Interviewer: The site on this target, a CarD-like/TRCF RNAP-interacting domain-containing protein from a Chloroflexota bacterium, combines an exposed strand edge with aromatic and charged side chains. How does a small protein satisfy backbone hydrogen bonds there while covering greasy surface and accommodating polar groups?

The target sequence is: MMQFKVGDYVVHFSYGPGQIVNLEKKQLFGGEARLYYEIMTPKNAVWVPVEPGAKSTLRSVTSKSDLSTYRQILKSKPTTLSKEHRVRHLELTDRLKNGSFQILCEVVRDLTAHGWSKPLSDVDAALLRRVYDNVCQEWSITANITIVEANKYIGALLSEAKQAHKDSS

The starting 64-residue minibinder is: MDRVYAAYDKRTGKLKLAVLIDYDDLPVVVYREIDASDPAAIAAFLDTFSAPDARRLREAIRRL

Here is the predicted structure of the unmutated complex.
Amino acid sequence: MMQFKVGDYVVHFSYGPGQIVNLEKKQLFGGEARLYYEIMTPKNAVWVPVEPGAKSTLRSVTSKSDLSTYRQILKSKPTTLSKEHRVRHLELTDRLKNGSFQILCEVVRDLTAHGWSKPLSDVDAALLRRVYDNVCQEWSITANITIVEANKYIGALLSEAKQAHKDSS
Amino acid sequence: MDRVYAAYDKRTGKLKLAVLIDYDDLPVVVYREIDASDPAAIAAFLDTFSAPDARRLREAIRRL
Repeated sequence: MMQFKVGDYVVHFSYGPGQIVNLEKKQLFGGEARLYYEIMTPKNAVWVPVEPGAKSTLRSVTSKSDLSTYRQILKSKPTTLSKEHRVRHLELTDRLKNGSFQILCEVVRDLTAHGWSKPLSDVDAALLRRVYDNVCQEWSITANITIVEANKYIGALLSEAKQAHKDSS
Repeated sequence: MDRVYAAYDKRTGKLKLAVLIDYDDLPVVVYREIDASDPAAIAAFLDTFSAPDARRLREAIRRL
């Protein structure tokens, strides 16, 4: 029984959100013919083998009914990240390895807050940009809004959290 | 073992480019068709891969 079907919106842990547009048996690079999902992301087509199940590389986009939970996570008090660059990077990359949408939102919240007192390092800023873009892309699909609208909405939530932090200090 | 693919379609003027990426024994293929006369799009696609894969794909394109 296949996990996904044509039309499904999925998230590839490396290539981000996309839509399955085809299911096709292909013989690639001289190997045995295998069944592949064809996933269209904003940048590329990605072909993922159906077997041995896509559990390690694909998940469904988050459900619309869960968005209120993720809104609250983005607004909630951030977790303090390690001041040690190497420790922080290892922790964040480990959390993101097969990260759920909840983990992506938590990382956006925490990294954004890490930069409130002083500018983020180039490595941290690049990581935040990548995860932030993935959150906005998935949110836009799930809420059925434009990517511009999602960016504006999530940016407003983070600004609100920053103001709440200032008011409590 | 071939990790890259490049072909040119004379009828459409497009390059058909693919790279095999191996994620913990779950191979993924990244594929694009790019206008052969668009060097910026070709460079942008190459930049999404590791240096060895980009080099292999660039060489495959050159041999066309």

Designer: Every structure and outcome here comes from computer prediction, with nothing measured. The binder's third strand pairs with the target, Val29 making backbone hydrogen bonds to target Trp47 and Tyr31 to target Ala45. Around that pairing, binder Tyr5 and Leu20 rest on the target's Phe29, while binder Tyr23 and Val30 meet its Tyr15.

Interviewer: The first variant combines R3K, V4L and A18V. All three original binder residues only graze target Phe29. What happens?

Designer: Together they are expected to hurt. The model cannot place this variant reliably, so there are no new contacts to read, and no single edit can be blamed.

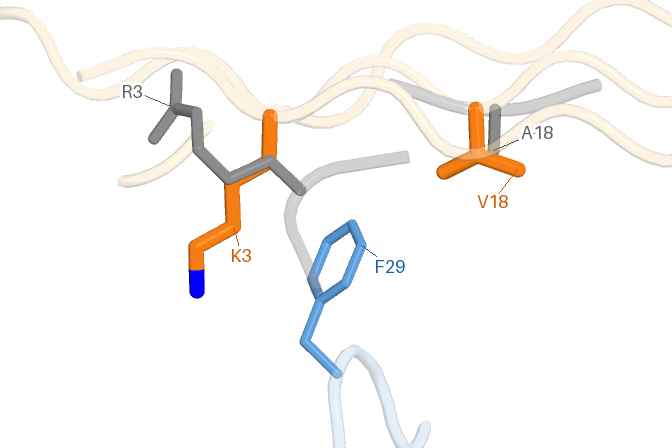
R3K and A18V near target Phe29, with old side chains in gray, new ones in orange and target residues in blue. Each close-up shows one of several predicted models, with close polar atoms joined by dashes; the text follows the consensus of the predictions, so the two can differ.

Interviewer: Binder Leu20, in the second strand, lies against target Phe29. What does L20H do?

Designer: The modelled interaction gets weaker, and the docking is uncertain. A rigid imidazole ring may fit less easily than leucine beside that phenyl ring.

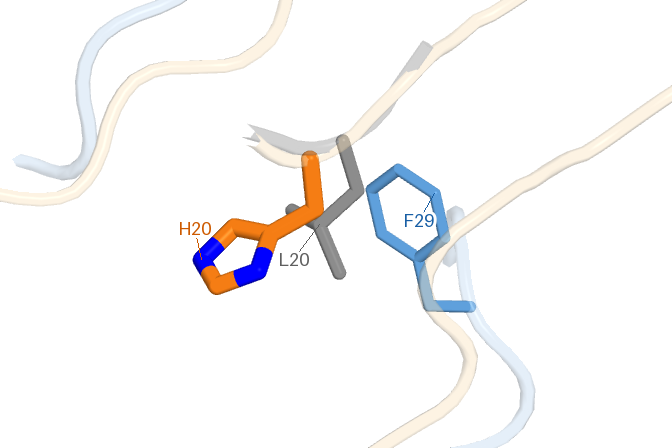
L20H beside target Phe29.

Interviewer: Its neighbor Ile21 just brushes target Tyr15. How about I21N?

Designer: That is predicted to be damaging, with no dependable binding arrangement. So little contact is at stake that the cause may lie within the binder: asparagine is polar and favors strands less than isoleucine does.

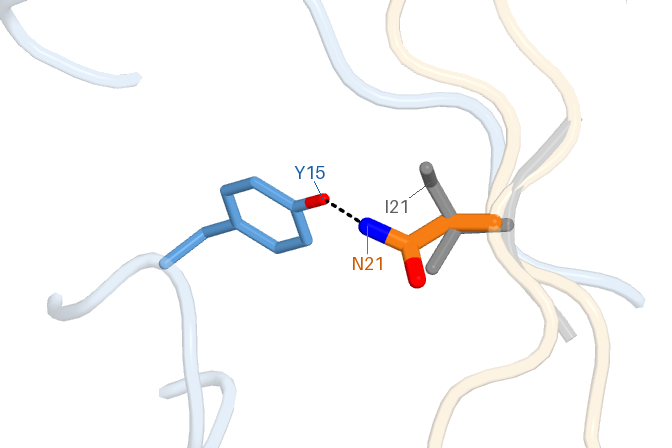
I21N near target Tyr15.

Interviewer: And A18V alone, at that second-strand position on the fringe of target Phe29?

Designer: It is expected to hurt by itself too. No trustworthy complex emerges, so I can only suggest that a branched side chain crowds a spot where a methyl group fits.

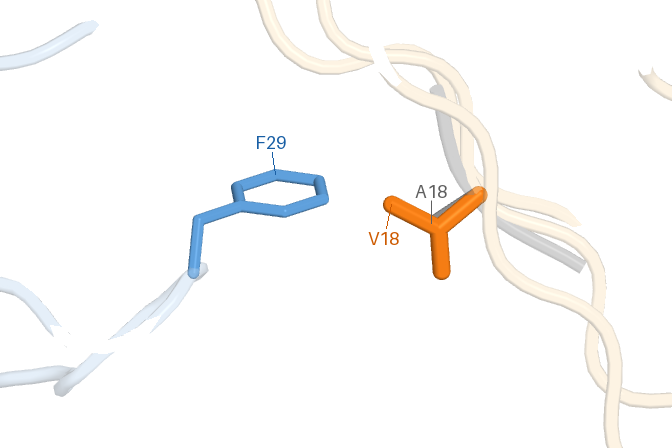
A18V next to target Phe29.

Interviewer: Next come D2N, V30S and Y31F. Binder Asp2 hardly reaches target Phe29, Val30 sits against target Tyr15 and Asn44, and Tyr31 pairs with and covers target Ala45.

Designer: The modelled interaction weakens, and the binder's position is unresolved. Serine removes nonpolar surface from the pairing strand and phenylalanine drops a hydroxyl, but their effects cannot be separated from each other or from D2N.

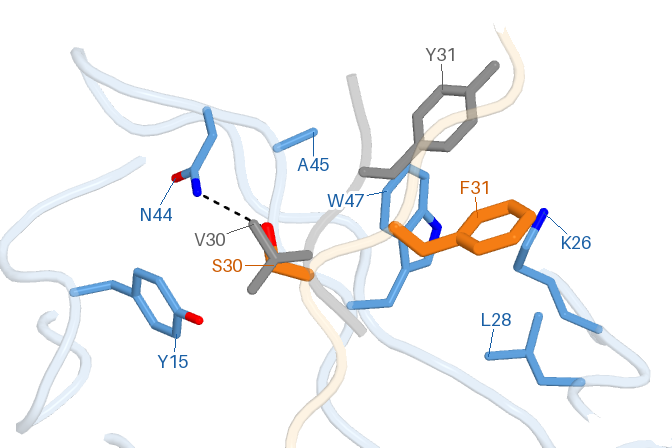
Y31F and V30S with target Tyr15, Lys26, Leu28, Asn44, Ala45 and Trp47.

Interviewer: Binder Tyr23 hydrogen-bonds to target Ser14 and Tyr15 and leans on the latter. What comes of Y23S?

Designer: It is predicted to be tolerated, performing about like the starting design, which remains the current lead. The variant has no reliable placement, though, so this is weak evidence that the ring is dispensable. The contacts offer no explanation.

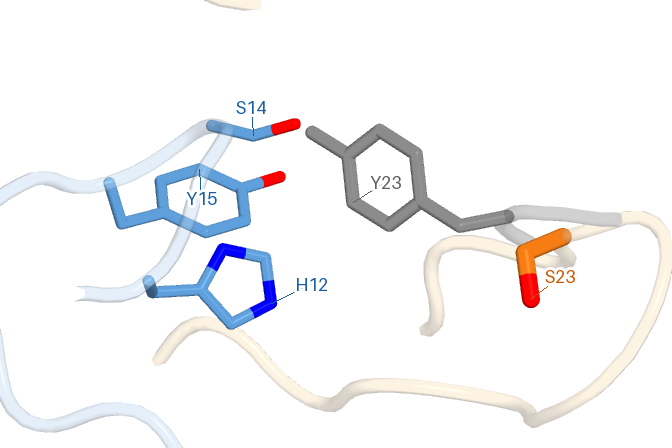
Y23S with target His12, Ser14 and Tyr15.

Interviewer: What about L20M, L26K and V30Q together? Binder Leu20 contacts target Phe29, Leu26 skims target Ser56 and Thr57, and Val30 contacts target Tyr15 and Asn44.

Designer: This set is expected to hurt, and it yields no convincing docked structure. Replacing two hydrophobic residues of the pairing strand with long polar ones could be costly, though the methionine may also contribute.

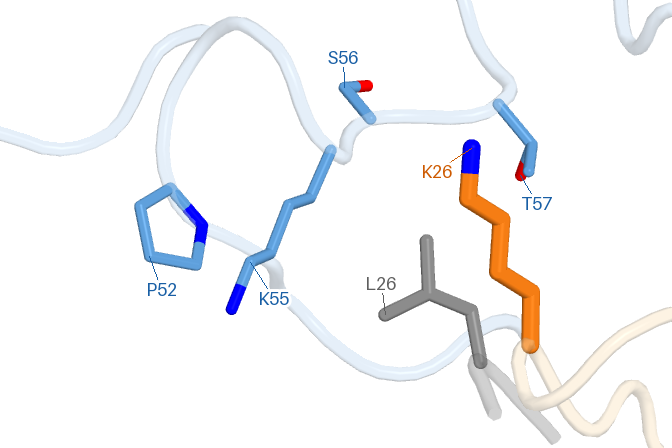
L26K with target Pro52, Lys55, Ser56 and Thr57.

Interviewer: Another variant changes only the binder's Leu20, on target Phe29. How does L20Q fare?

Designer: The modelled interaction gets much stronger, and this becomes the current lead. Gln20 still lies on Phe29, and elsewhere binder Tyr23 gains contact with target Thr57, and binder Thr48 with target Tyr15. Glutamine's flexible methylenes may cover the ring while its amide stays in water, letting the whole binder settle differently. Histidine is also polar but lacks that flexible reach.

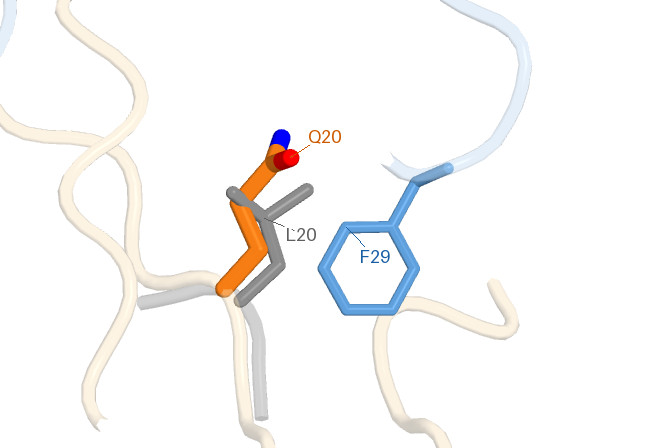
L20Q against target Phe29.

Interviewer: With Gln20 in place, consider P27V, Y31W and T48L. Binder Pro27 rests on target Arg34 and Pro49, Tyr31 on target Ala45 and Trp47, and the helix residue Thr48 on target Tyr15.

Designer: The combination is predicted to be very damaging, and the model loses any clear way to dock it. Each edit adds bulk at an existing contact, so crowding is plausible, without pointing to one culprit.

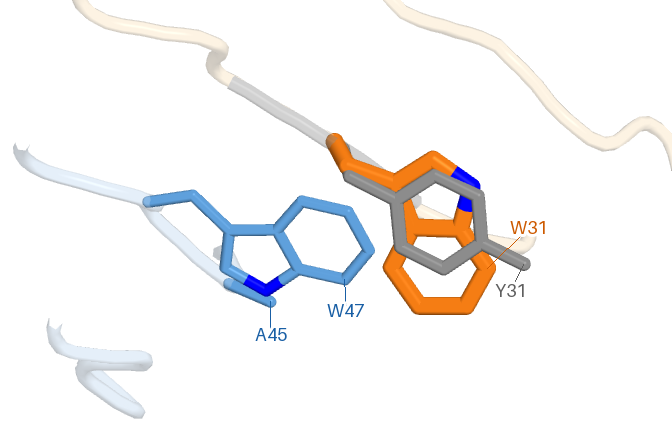
Y31W with target Ala45 and Trp47.

Interviewer: What if binder Ile21, with its faint touch on target Tyr15, loses its side chain through I21G?

Designer: That is expected to hurt badly, and no firm pose is found. Glycine makes a strand more flexible and removes side-chain packing. As with asparagine, I suspect a loss of support within the binder.

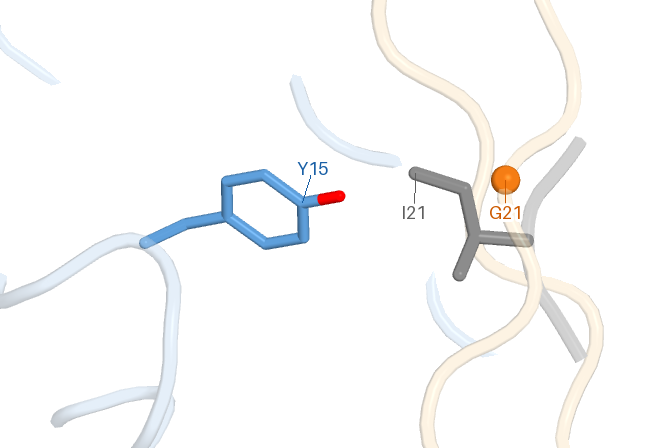
I21G near target Tyr15.

Interviewer: Now take Q20M, Y23F and R32W. Binder Gln20 covers target Phe29. Tyr23 contacts target His12, Phe13, Tyr15 and Thr57, with hydrogen bonds to Ser14 and Tyr15. Arg32 lightly touches target Lys43 and Asn44.

Designer: The modelled interaction gets far weaker. Met20 stays on Phe29, Trp32 settles against Lys43 and Asn44, and binder Ala18 gains contact with Phe29. However, Phe23 touches His12, Ser14 and Tyr15 without hydrogen bonding, and binder Thr48 leaves Tyr15. Added hydrophobic contact apparently fails to repay the lost polar groups, though I cannot say which loss matters most.

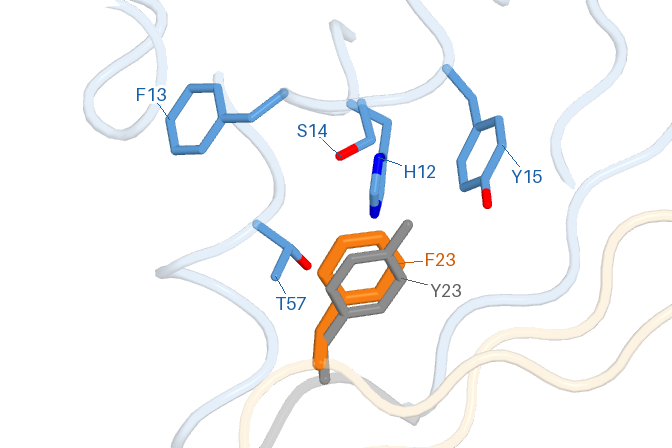
Y23F with target His12, Phe13, Ser14, Tyr15 and Thr57.

Interviewer: A18V comes up again, now alongside Gln20. Binder Ala18 still only skirts target Phe29. What is the result in this setting?

Designer: It is predicted to be strongly damaging, again without a credible placement. Seeing a penalty in both backgrounds supports the inference that this position has little spare room.

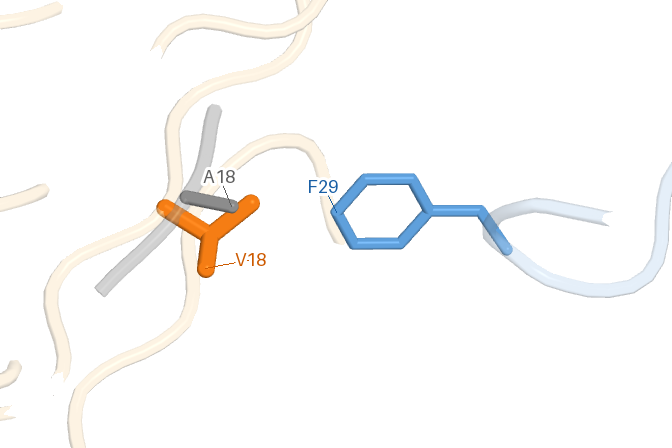
A18V beside target Phe29.

Interviewer: Binder Pro27 nestles against target Arg34 and Pro49. What does P27L do alone?

Designer: The modelled interaction weakens sharply, leaving the docking in doubt. Proline offers a compact nonpolar surface and restricts the backbone, so it may shape this part of the pairing strand. Leucine is larger and supplies no such restraint.

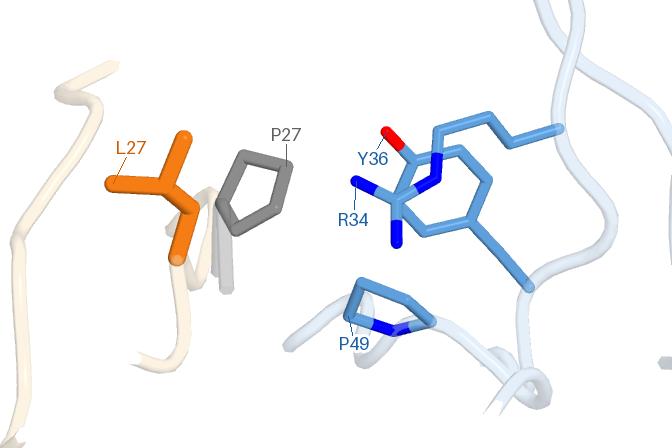
P27L with target Arg34, Tyr36 and Pro49.

Interviewer: Then there are Y23L, P27A and Y31N. These replace the binder's hydrogen-bonding ring at target Ser14 and Tyr15, its proline at target Arg34 and Pro49, and its ring over target Ala45 and Trp47.

Designer: They are expected to hurt severely, and the complex cannot be modelled with confidence. Two aromatic surfaces and the proline's restraint disappear at once, and any of those losses could matter.

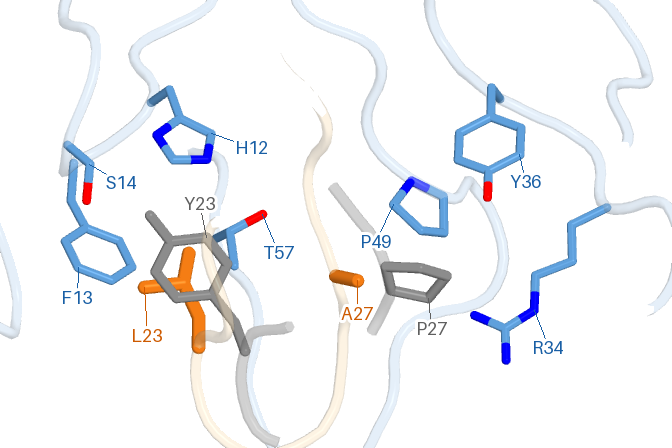
Y23L and P27A with target His12, Phe13, Ser14, Arg34, Tyr36, Pro49 and Thr57.

Interviewer: How does I21V go, at the binder isoleucine that marginally contacts target Tyr15?

Designer: It is predicted to be highly advantageous, and the current lead now carries Val21 with Gln20. Valine also only grazes Tyr15, so the contacts do not explain the gain. Unlike asparagine or glycine, it keeps a hydrophobic, beta-branched side chain suited to a strand, and being slightly smaller than isoleucine may improve the binder's own packing.

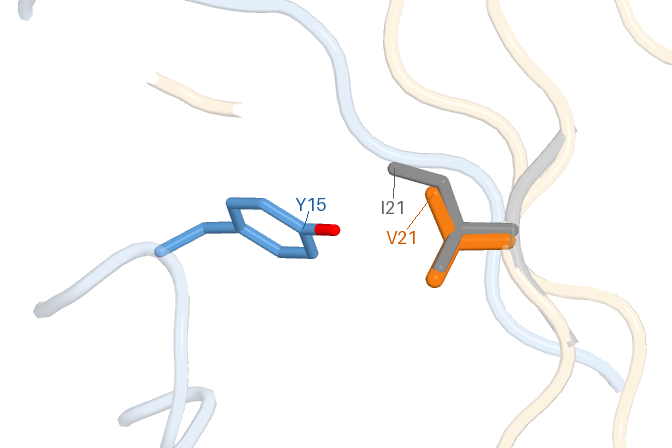
I21V near target Tyr15.

Interviewer: On that background come D22F, Y23H and A44D. Binder Asp22 and the helix residue Ala44 have no consistent target contact. Tyr23 touches target His12, Tyr15 and Thr57 and hydrogen-bonds to Ser14 and Tyr15.

Designer: The set is expected to help, and all three edits join the current lead. Binder Asp44 forms a salt bridge with target Lys43. His23 keeps contact with His12 and Tyr15 and the hydrogen bond to Tyr15, while Phe22 has no lasting target contact. Binder Leu26 and Val28 let go of target Pro49 and Val48, respectively. The new charge pair is an attractive explanation, but no variant isolates it.

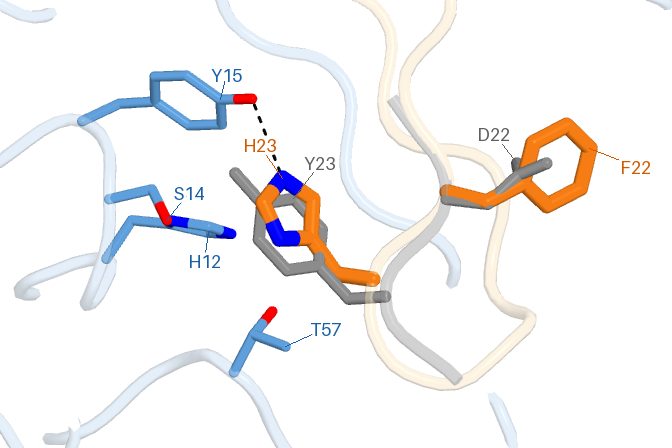
Y23H and D22F with target His12, Ser14, Tyr15 and Thr57.

Interviewer: What does Q20E do, where the binder's glutamine lies on target Phe29?

Designer: It is predicted to be tolerated, with essentially no change, so the current lead keeps Gln20. Glu20 also rests on Phe29. The two share a methylene stem and a polar tip, which suggests that this shape matters more than charge.

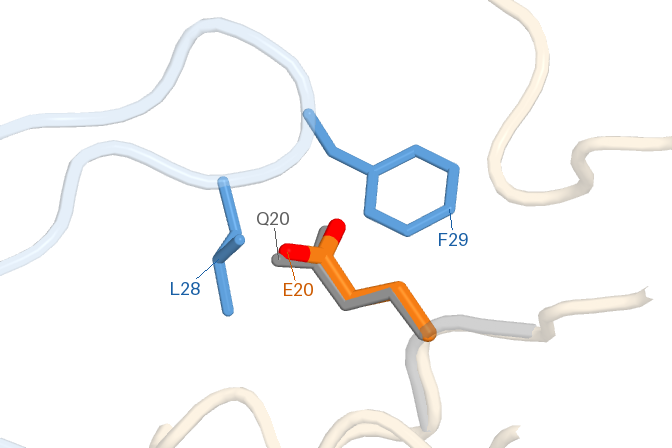
Q20E with target Leu28 and Phe29.

Interviewer: Which design comes out best overall?

Designer: The one carrying L20Q, I21V, D22F, Y23H and A44D. Its modelled interaction is far stronger than the starting design's, and its interface is predicted with confidence.

Its sequence is: MDRVYAAYDKRTGKLKLAVQVFHDDLPVVVYREIDASDPAAIADFLDTFSAPDARRLREAIRRL

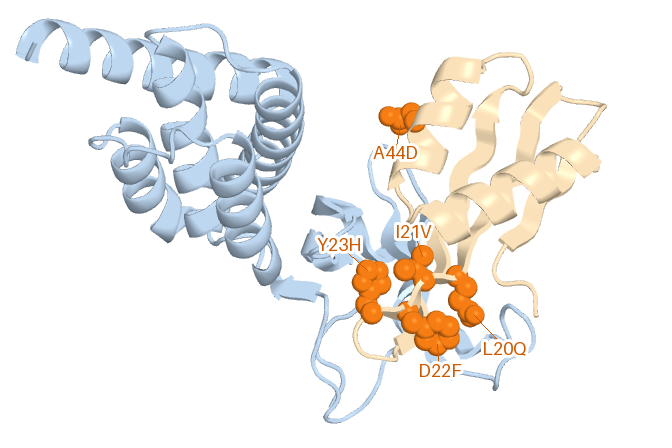
The whole final complex, with the target in pale blue, the binder in pale orange and side chains that differ from the start as orange spheres.

Interviewer: So what does this target want from a binder?

Designer: The predictions favor a strand that pairs through binder Val29 and Tyr31 with the backbone of target Trp47 and Ala45, while nonpolar and aromatic side chains cover the surrounding surface. A proline at binder position 27 suits target Arg34 and Pro49. Around target Phe29, they favor binder Tyr5 and Val29, a small Ala18, and glutamine or glutamate at position 20. Just beside it, position 21 does best with valine, despite scarcely meeting the target.

Target Tyr15 is enclosed by binder Val28, Val30, Thr48 and a ring at position 23 that can hydrogen-bond. Target Lys43 pairs with binder Asp44, and binder Arg32 hydrogen-bonds to the Lys43 backbone and to target Asn44, although the value of these polar contacts is not established individually.

The predictions argue against valine at binder position 18, histidine at 20, asparagine or glycine at 21, and leucine at 27. More tentatively, since the evidence comes from combined edits, they discourage polar replacements for Val30, changes to Tyr31, and trading the interface's polar groups for hydrophobic bulk.